# Reshaping a nanobody against a luciferase domain-containing protein

Our starting design is a nanobody that sets all three CDR loops against a mostly helical face of the target, a luciferase domain-containing protein from Actinomycetota.

Target: MPEKTATANAVITAEVASWPGVEVAPHRFGGVAFMVGRRELGHLHGDRLADLPLTRALRDELLDAGRVEAHHVLPDSGWASRRIRTEDDVRDVIELLRLQYDRAMARRAS

Starting nanobody: QVQLVESGGGLVQAEGSLRLSCLVSGDIFSLSILGWYRQAPGKQREFVARIFYFDGTEYADSVRGRFTISKDNSKKTLYLQMGSLQPEDTAVYYCRLTSDGDYWGQGTQVTVSS

A model of the two together, with the target as the first chain:
């Protein structure tokens, strides 16, 4: 693409930060975390990796479908990782964060 | 309490069609991964199809092109449209919902006669 290609981090952050109630917090090594109240939706490590704190059941199903990988440090948890290499990966990360967002908003409404 | 109730099974001739439904009680329907599995007599339960929160779908190779999974969030209902049915599709079909945990229906029998 032309010289105006935004980074994966910038694209994801612009979209997710636009959702009502989302706060963007710093994450180590130049990353960002997306928060709704005290609940973390997920965080980015630079432009290359998204980590999401899913339920164990959701993580296992998405892992089986090839949509996420087990977290490199916490492989026996609900944490899941998605590598970001293509535009399809960017879209998929935004969709996973949207799932986390809608689940977080449903919990607050109850 | 989440409960799943399948319906729409029955006896159908080969090459026929059926539409299965799964009604879900509870508000987590739209926030979940939903799927269909089946178990033929003497065999293990096997994956048929799933639909993700974001409407992506996945199918077992044996049903790809013949079955279509869909959902209606307003009716909290998951569907499986089954076409070109063959005797090997005979099984009990189970609805599955994945969110905080795994939830399964009681199943509905599909029998395909030759």

Every structure and binding change you'll meet is a computer prediction, not an observation. Numbering is sequential along each chain, with no antibody scheme.

The binder's Ile33, Phe52 and Thr98 cover a patch around the target's Leu58 and Leu62, while its Leu31 and Tyr53 lie against the target's Asp102. Binder Arg50, Arg96 and Asp100 supply salt bridges. We compare each mutant with the baseline, the best design so far, and keep its replacements only if it does better.

## 1. S30V, S32N and G56S

The binder's Ser30 and Ser32, in CDR1, have no lasting target contact, and Gly56, in CDR2, grazes the target's Arg67. These replacements, compared with the baseline, produce looser predicted binding. The mutant cannot be placed reliably, and such sparse contacts don't explain the loss.

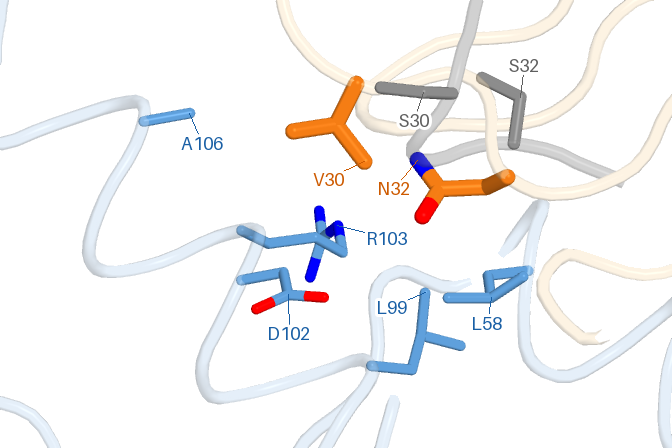
S32N and S30V with target Leu99, Asp102 and Arg103; old side chains are gray, new ones orange and target residues blue. Each close-up shows one of several predicted models, with close polar atoms joined by dashes; the discussion ignores those that don't recur across predictions.

## 2. R50N and G56P

In CDR2, Arg50 forms salt bridges with the target's Glu61 and Asp64, and Gly56 brushes its Arg67. Once both are replaced, the binder is predicted to grip far more loosely. No dependable pose emerges. Asparagine lacks arginine's charge and reach, and proline restricts the backbone, so either could be responsible.

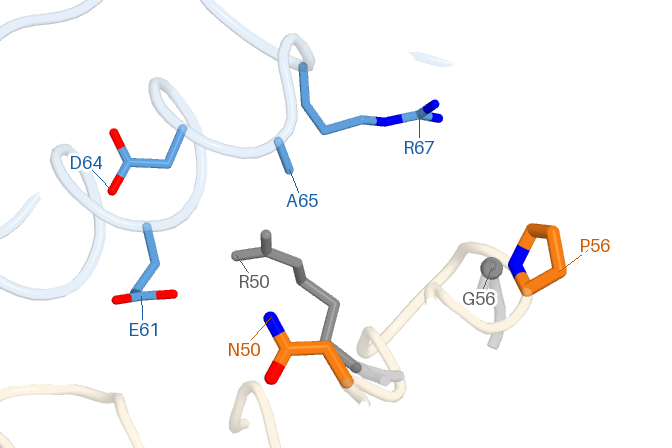
R50N and G56P with target Glu61, Asp64 and Arg67.

## 3. D100E

Asp100, in CDR3, forms a salt bridge with the target's Arg103. Following D100E, we expect the target to be bound worse than by the baseline. The pose becomes uncertain. Since the charge is unchanged, the extra methylene probably fits poorly.

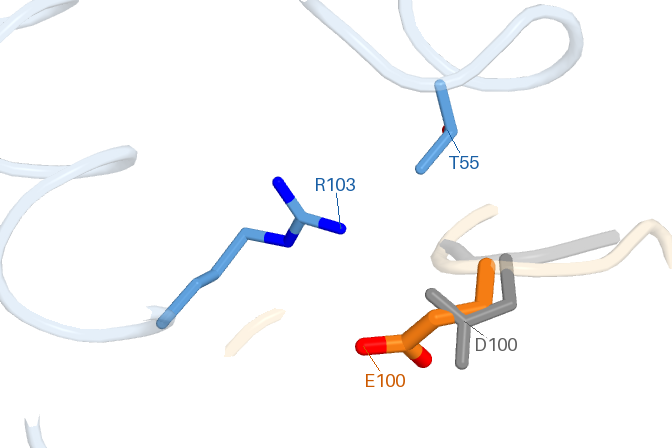
D100E with target Thr55 and Arg103.

## 4. I33V, R96I and S99A

The binder's Ile33 rests against target Leu58, Glu61 and Leu62. Its Arg96 pairs with Glu61, and Ser99 makes a backbone hydrogen bond to target Thr55. Given these replacements, predicted binding drops steeply, with no clear pose. Lost packing and a lost charge are both plausible causes.

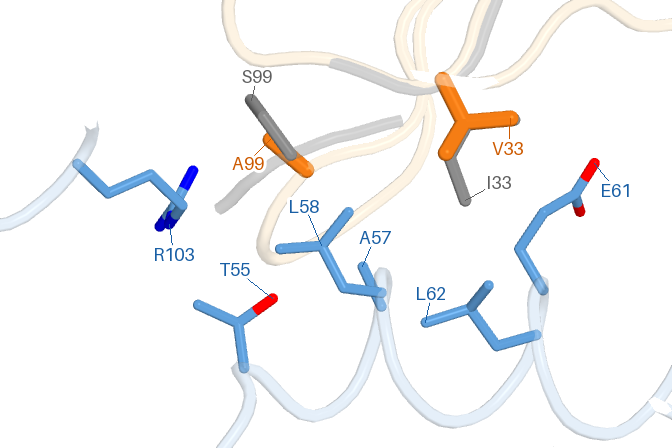
I33V and S99A, overlaid on the earlier pose, with target Thr55, Leu58, Glu61 and Leu62.

## 5. F54L and T98V

Phe54, in CDR2, leans on the target's Glu95, and Thr98, in CDR3, on its Ala57 and Leu58. For this pair, predicted affinity is improved, so we have a new baseline.

Leu54 keeps the Glu95 contact and adds a backbone hydrogen bond to it. Val98 keeps both neighbours and also reaches Glu61. Trading threonine's hydroxyl for a methyl may suit this largely nonpolar spot, though we can't divide the credit.

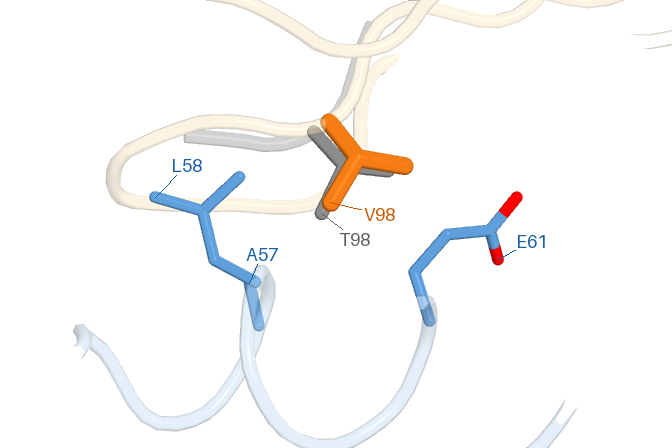
T98V with target Ala57, Leu58 and Glu61.

## 6. Y53M and D100Q

The binder's Tyr53 lies against target Arg98, Leu99 and Asp102, hydrogen bonding to the last. Its Asp100 now only skims target Thr55, Ala57 and Arg103. The two replacements produce much looser predicted binding and no trustworthy pose. Methionine gives up a ring and hydroxyl, glutamine a charge, and either may matter.

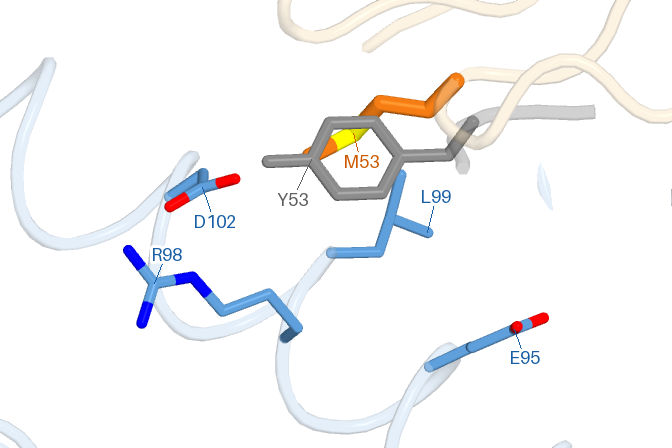
Y53M with target Arg98, Leu99 and Asp102.

## 7. I33A

Ile33, in CDR1, covers the target's Leu58, Glu61 and Leu62. Once it becomes alanine, the binder is expected to grip far more loosely than the baseline. We get no settled pose. A lone methyl probably leaves a gap over the two leucines, and the earlier valine may have fallen short too.

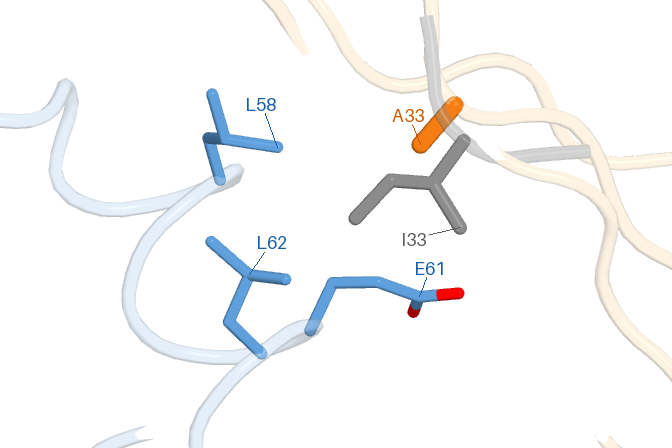
I33A with target Leu58, Glu61 and Leu62.

## 8. L31Y and G101A

The binder's Leu31 sits against target Asp102 and Arg103, while Gly101 just reaches target Ala57. Following these replacements, the target is predicted to be bound much worse. The placement is unresolved. Tyrosine may crowd the target helix, or CDR3 may need glycine's flexibility.

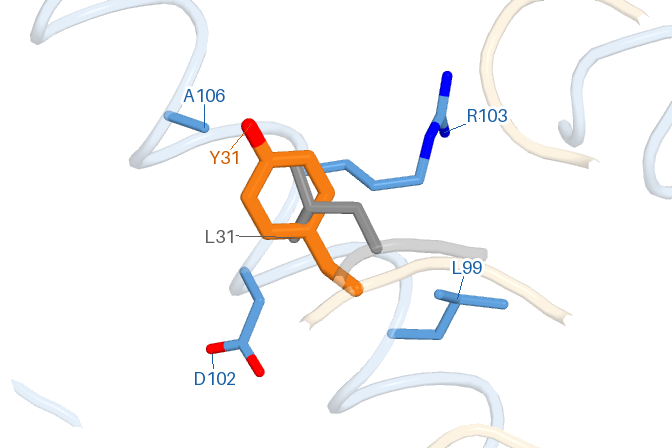
L31Y with target Asp102, Arg103 and Ala106.

## 9. L31Y, R96F and D102G

The binder's Leu31 meets target Asp102 and Arg103, and its Arg96 pairs with Glu61. The binder's own Asp102, in CDR3, grazes target Ala57. Given all three replacements, computed binding falls sharply, without a reliable pose. Both the larger ring at 31 and the missing charge at 96 recur from earlier losses, but neither is tested alone.

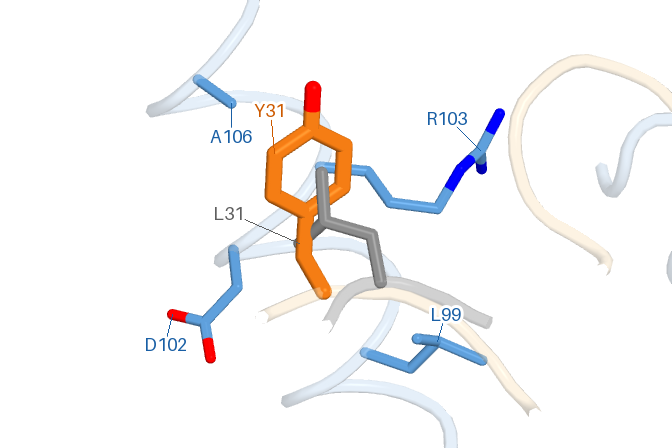
L31Y with target Leu99, Asp102 and Arg103.

## 10. D100W

The binder's Asp100 lightly touches target Thr55, Ala57 and Arg103. With tryptophan there, predicted affinity is badly compromised, and the pose is in doubt. As with glutamate, the likely trouble is a larger side chain, this time without the acid as well.

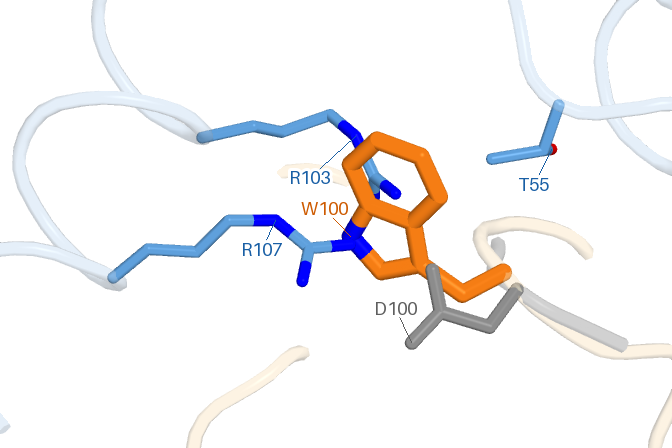
D100W, overlaid on the earlier pose, with target Thr55, Arg103 and Arg107.

## 11. D102N

The binder's Asp102 makes only glancing contact with target Ala57. D102N, compared with the baseline, produces tighter predicted binding, and we carry it forward. Asn102 touches Ala57 just as lightly, so contacts don't explain the gain. Shedding a negative charge might help against a face carrying several acids.

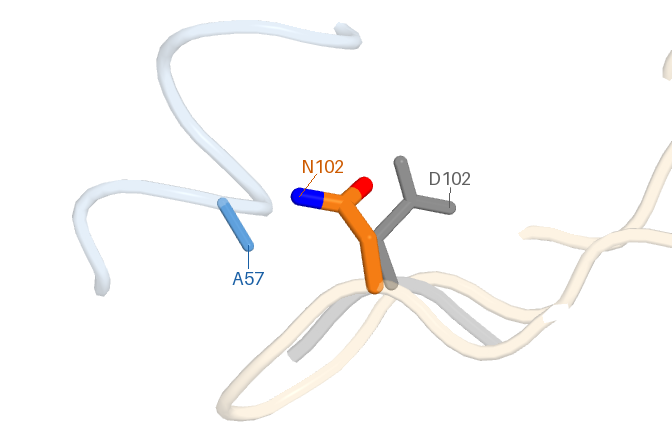
D102N with target Ala57.

## 12. R50H, Y53V and L54T

In CDR2, Arg50 bridges to target Glu61 and Asp64 and touches Ala65. Tyr53 meets target Arg98, Leu99 and Asp102, and Leu54 meets Glu95. Once all three are replaced, the binder is predicted to hold on far more loosely. No firm pose appears. Shorter side chains may withdraw support all along the loop.

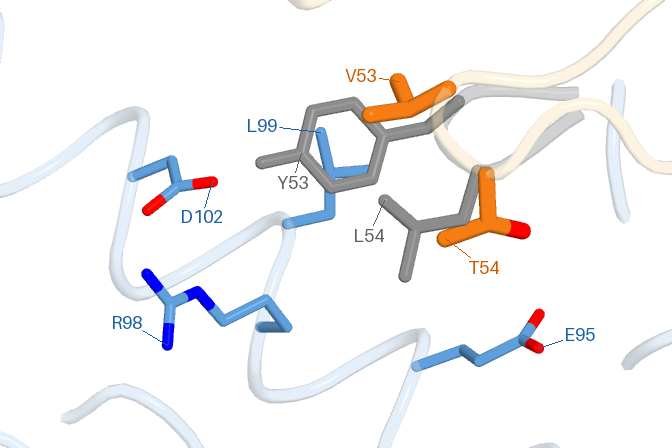
Y53V and L54T, overlaid on the earlier pose, with target Glu95, Arg98, Leu99 and Asp102.

## 13. S99W and G101F

In CDR3, Ser99 hydrogen bonds to target Arg103 and, through the backbone, to Thr55. Gly101 brushes target Ala57. Following these replacements, we expect the target to be bound much worse. The model can't place the mutant with confidence. Two large rings may overfill the space, and serine's hydroxyl is gone.

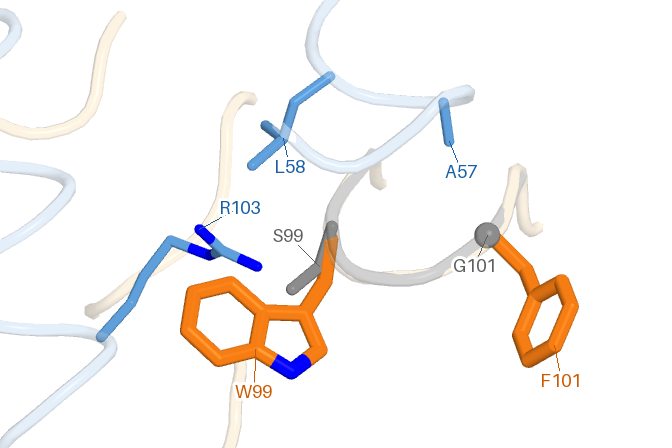
S99W and G101F with target Ala57, Leu58 and Arg103.

## 14. Y53V, L54I and E58L

The binder's Tyr53 lies on target Arg98, Leu99 and Asp102, its Leu54 on Glu95, and its Glu58 forms a salt bridge with Arg67. Given these replacements, predicted binding drops a long way, leaving the pose uncertain. Losing tyrosine's ring and hydrogen bond is a recurring suspect, though either other change could contribute.

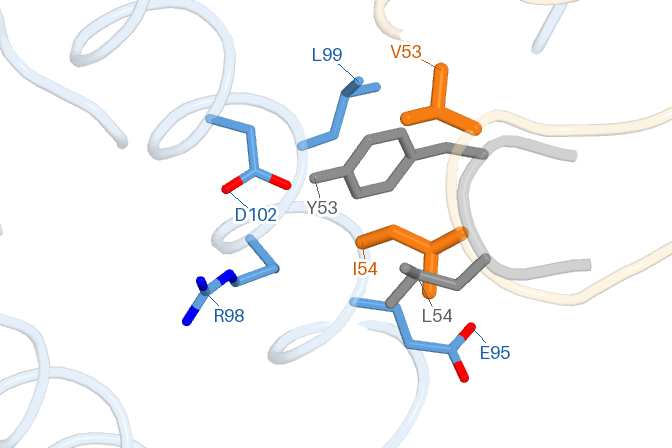
Y53V and L54I with target Glu95, Arg98, Leu99 and Asp102.

## 15. L54N and V98Y

The binder's Leu54 rests on target Glu95, and Val98 on target Ala57, Leu58 and Glu61. For this mutant, computed affinity is severely compromised, with no convincing pose. Tyrosine may not fit where threonine and valine do, and asparagine offers less nonpolar surface than leucine.

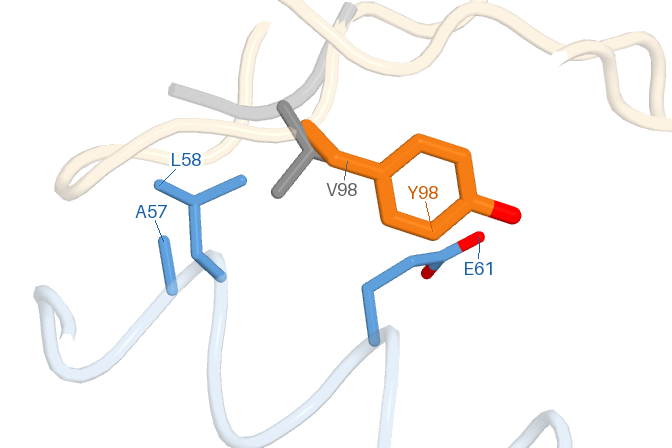
V98Y, overlaid on the earlier pose, with target Ala57, Leu58 and Glu61.

## 16. D100L and N102S

In CDR3, Asp100 skims target Thr55, Ala57 and Arg103, and Asn102 skims Ala57. Together, these replacements produce much looser predicted binding and an unreliable pose. Leucine fits the pattern of larger substitutes faring poorly at 100, although we can't clear the serine.

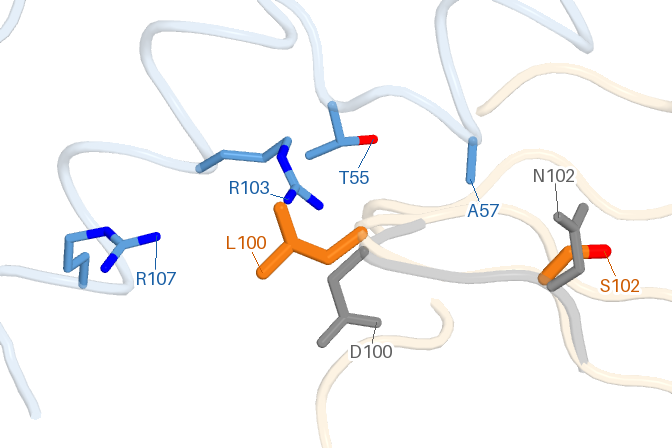
D100L and N102S, overlaid on the earlier pose, with target Thr55, Ala57 and Arg103.

## 17. S30V, D55S and E58N

The binder's Ser30 and Asp55 have no persistent target contact, while its Glu58 pairs with target Arg67. Once these are replaced, the binder is predicted to grip more tightly, and all three changes enter the baseline.

Ser55 hydrogen bonds to target Glu95, and neighbouring Leu54 gains contact with target Arg98. Asn58 loses the salt bridge and only grazes Ala65, while Val30 still has no regular partner. Replacing an acid near Glu95 with a hydrogen bond donor is an attractive explanation, but it isn't tested alone.

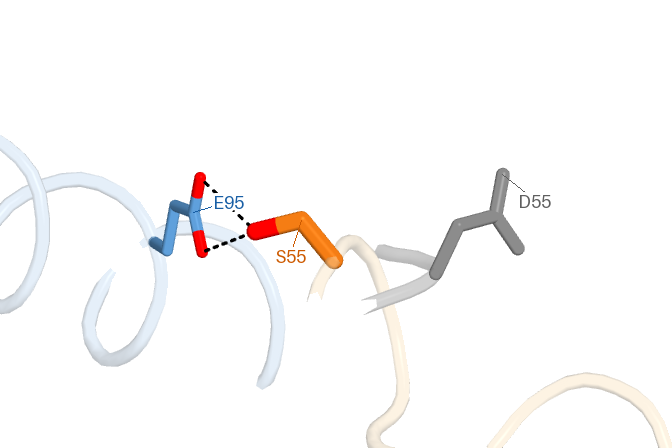
D55S with target Glu95.

## 18. S32N

Ser32, in CDR1, makes no sustained contact with the target. Following S32N, the target is predicted to be bound far worse than by the baseline.

Asn32 finds no partner either, and binder Ser55 even gains a backbone hydrogen bond to target Glu95, so contacts don't account for this. Perhaps the small serine helps shape the loop between Leu31 and Ile33. This replacement may also have hurt our first mutant.

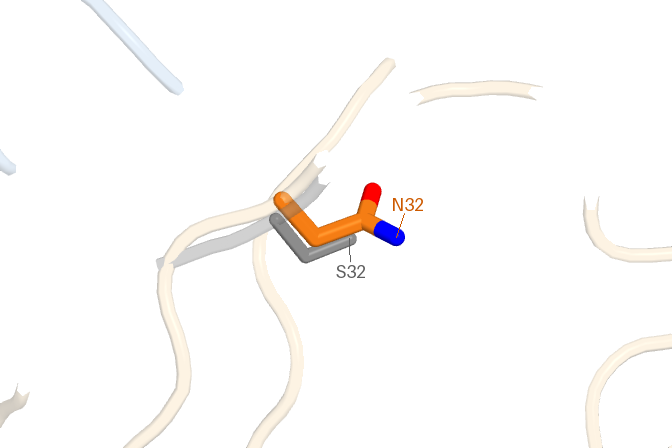
S32N, with no target residue close enough to draw.

## 19. Y53K

The binder's Tyr53 lies against target Leu99 and Asp102, hydrogen bonding to the latter. Given Y53K, predicted binding drops heavily.

Lys53 touches both residues and forms a salt bridge with that aspartate, and binder Leu31 gains contact with target Ala106. Why isn't that enough? A flexible chain probably can't replace a broad, rigid ring, which also fits the mutants carrying methionine or valine here.

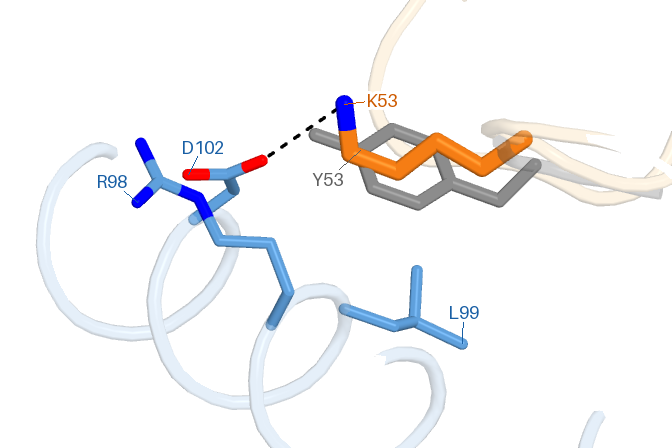
Y53K with target Arg98, Leu99 and Asp102.

## What this target wants

The best design is mutant 17, carrying S30V, F54L, D55S, E58N, T98V and D102N. It is predicted to bind far better than the start, though its modelled interface is only moderately certain.

Final nanobody: QVQLVESGGGLVQAEGSLRLSCLVSGDIFVLSILGWYRQAPGKQREFVARIFYLSGTNYADSVRGRFTISKDNSKKTLYLQMGSLQPEDTAVYYCRLVSDGNYWGQGTQVTVSS

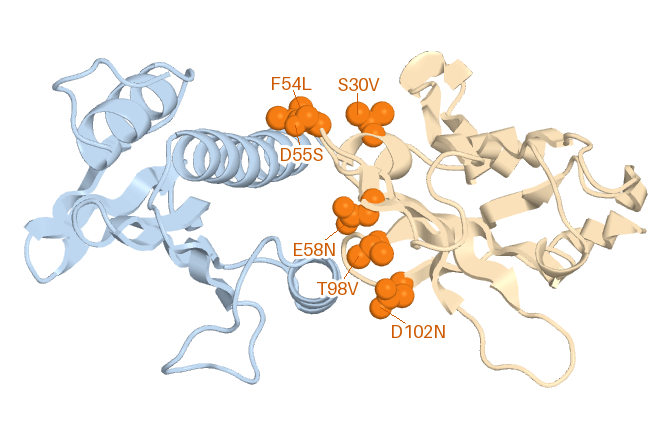
The final complex, with the target pale blue, the binder pale orange and side chains that differ from the start as orange spheres.

The predictions favor nonpolar cover over the target's Leu58 and Leu62, from binder Ile33, Phe52 and compact Val98. On the other helix, they favor Tyr53 against target Leu99 and Asp102, with Leu31 alongside, and Leu54 and the hydroxyl of Ser55 at target Glu95.

Among the polar contacts, the favored design keeps binder Arg50 facing target Glu61 and Asp64, and Arg96 facing Glu61, although neither arginine is replaced alone. It meets the target's Arg103 with a small Ser99 and a short, acidic Asp100, and prefers neutral asparagine to aspartate at binder position 102.

The clearest things to avoid, by these predictions, are shrinking Ile33, enlarging Asp100, putting asparagine at 32 and trading away Tyr53's ring, even for a salt bridge. Larger rings at binder positions 31, 98, 99 and 101 also look unfavorable, though we see them only alongside other replacements.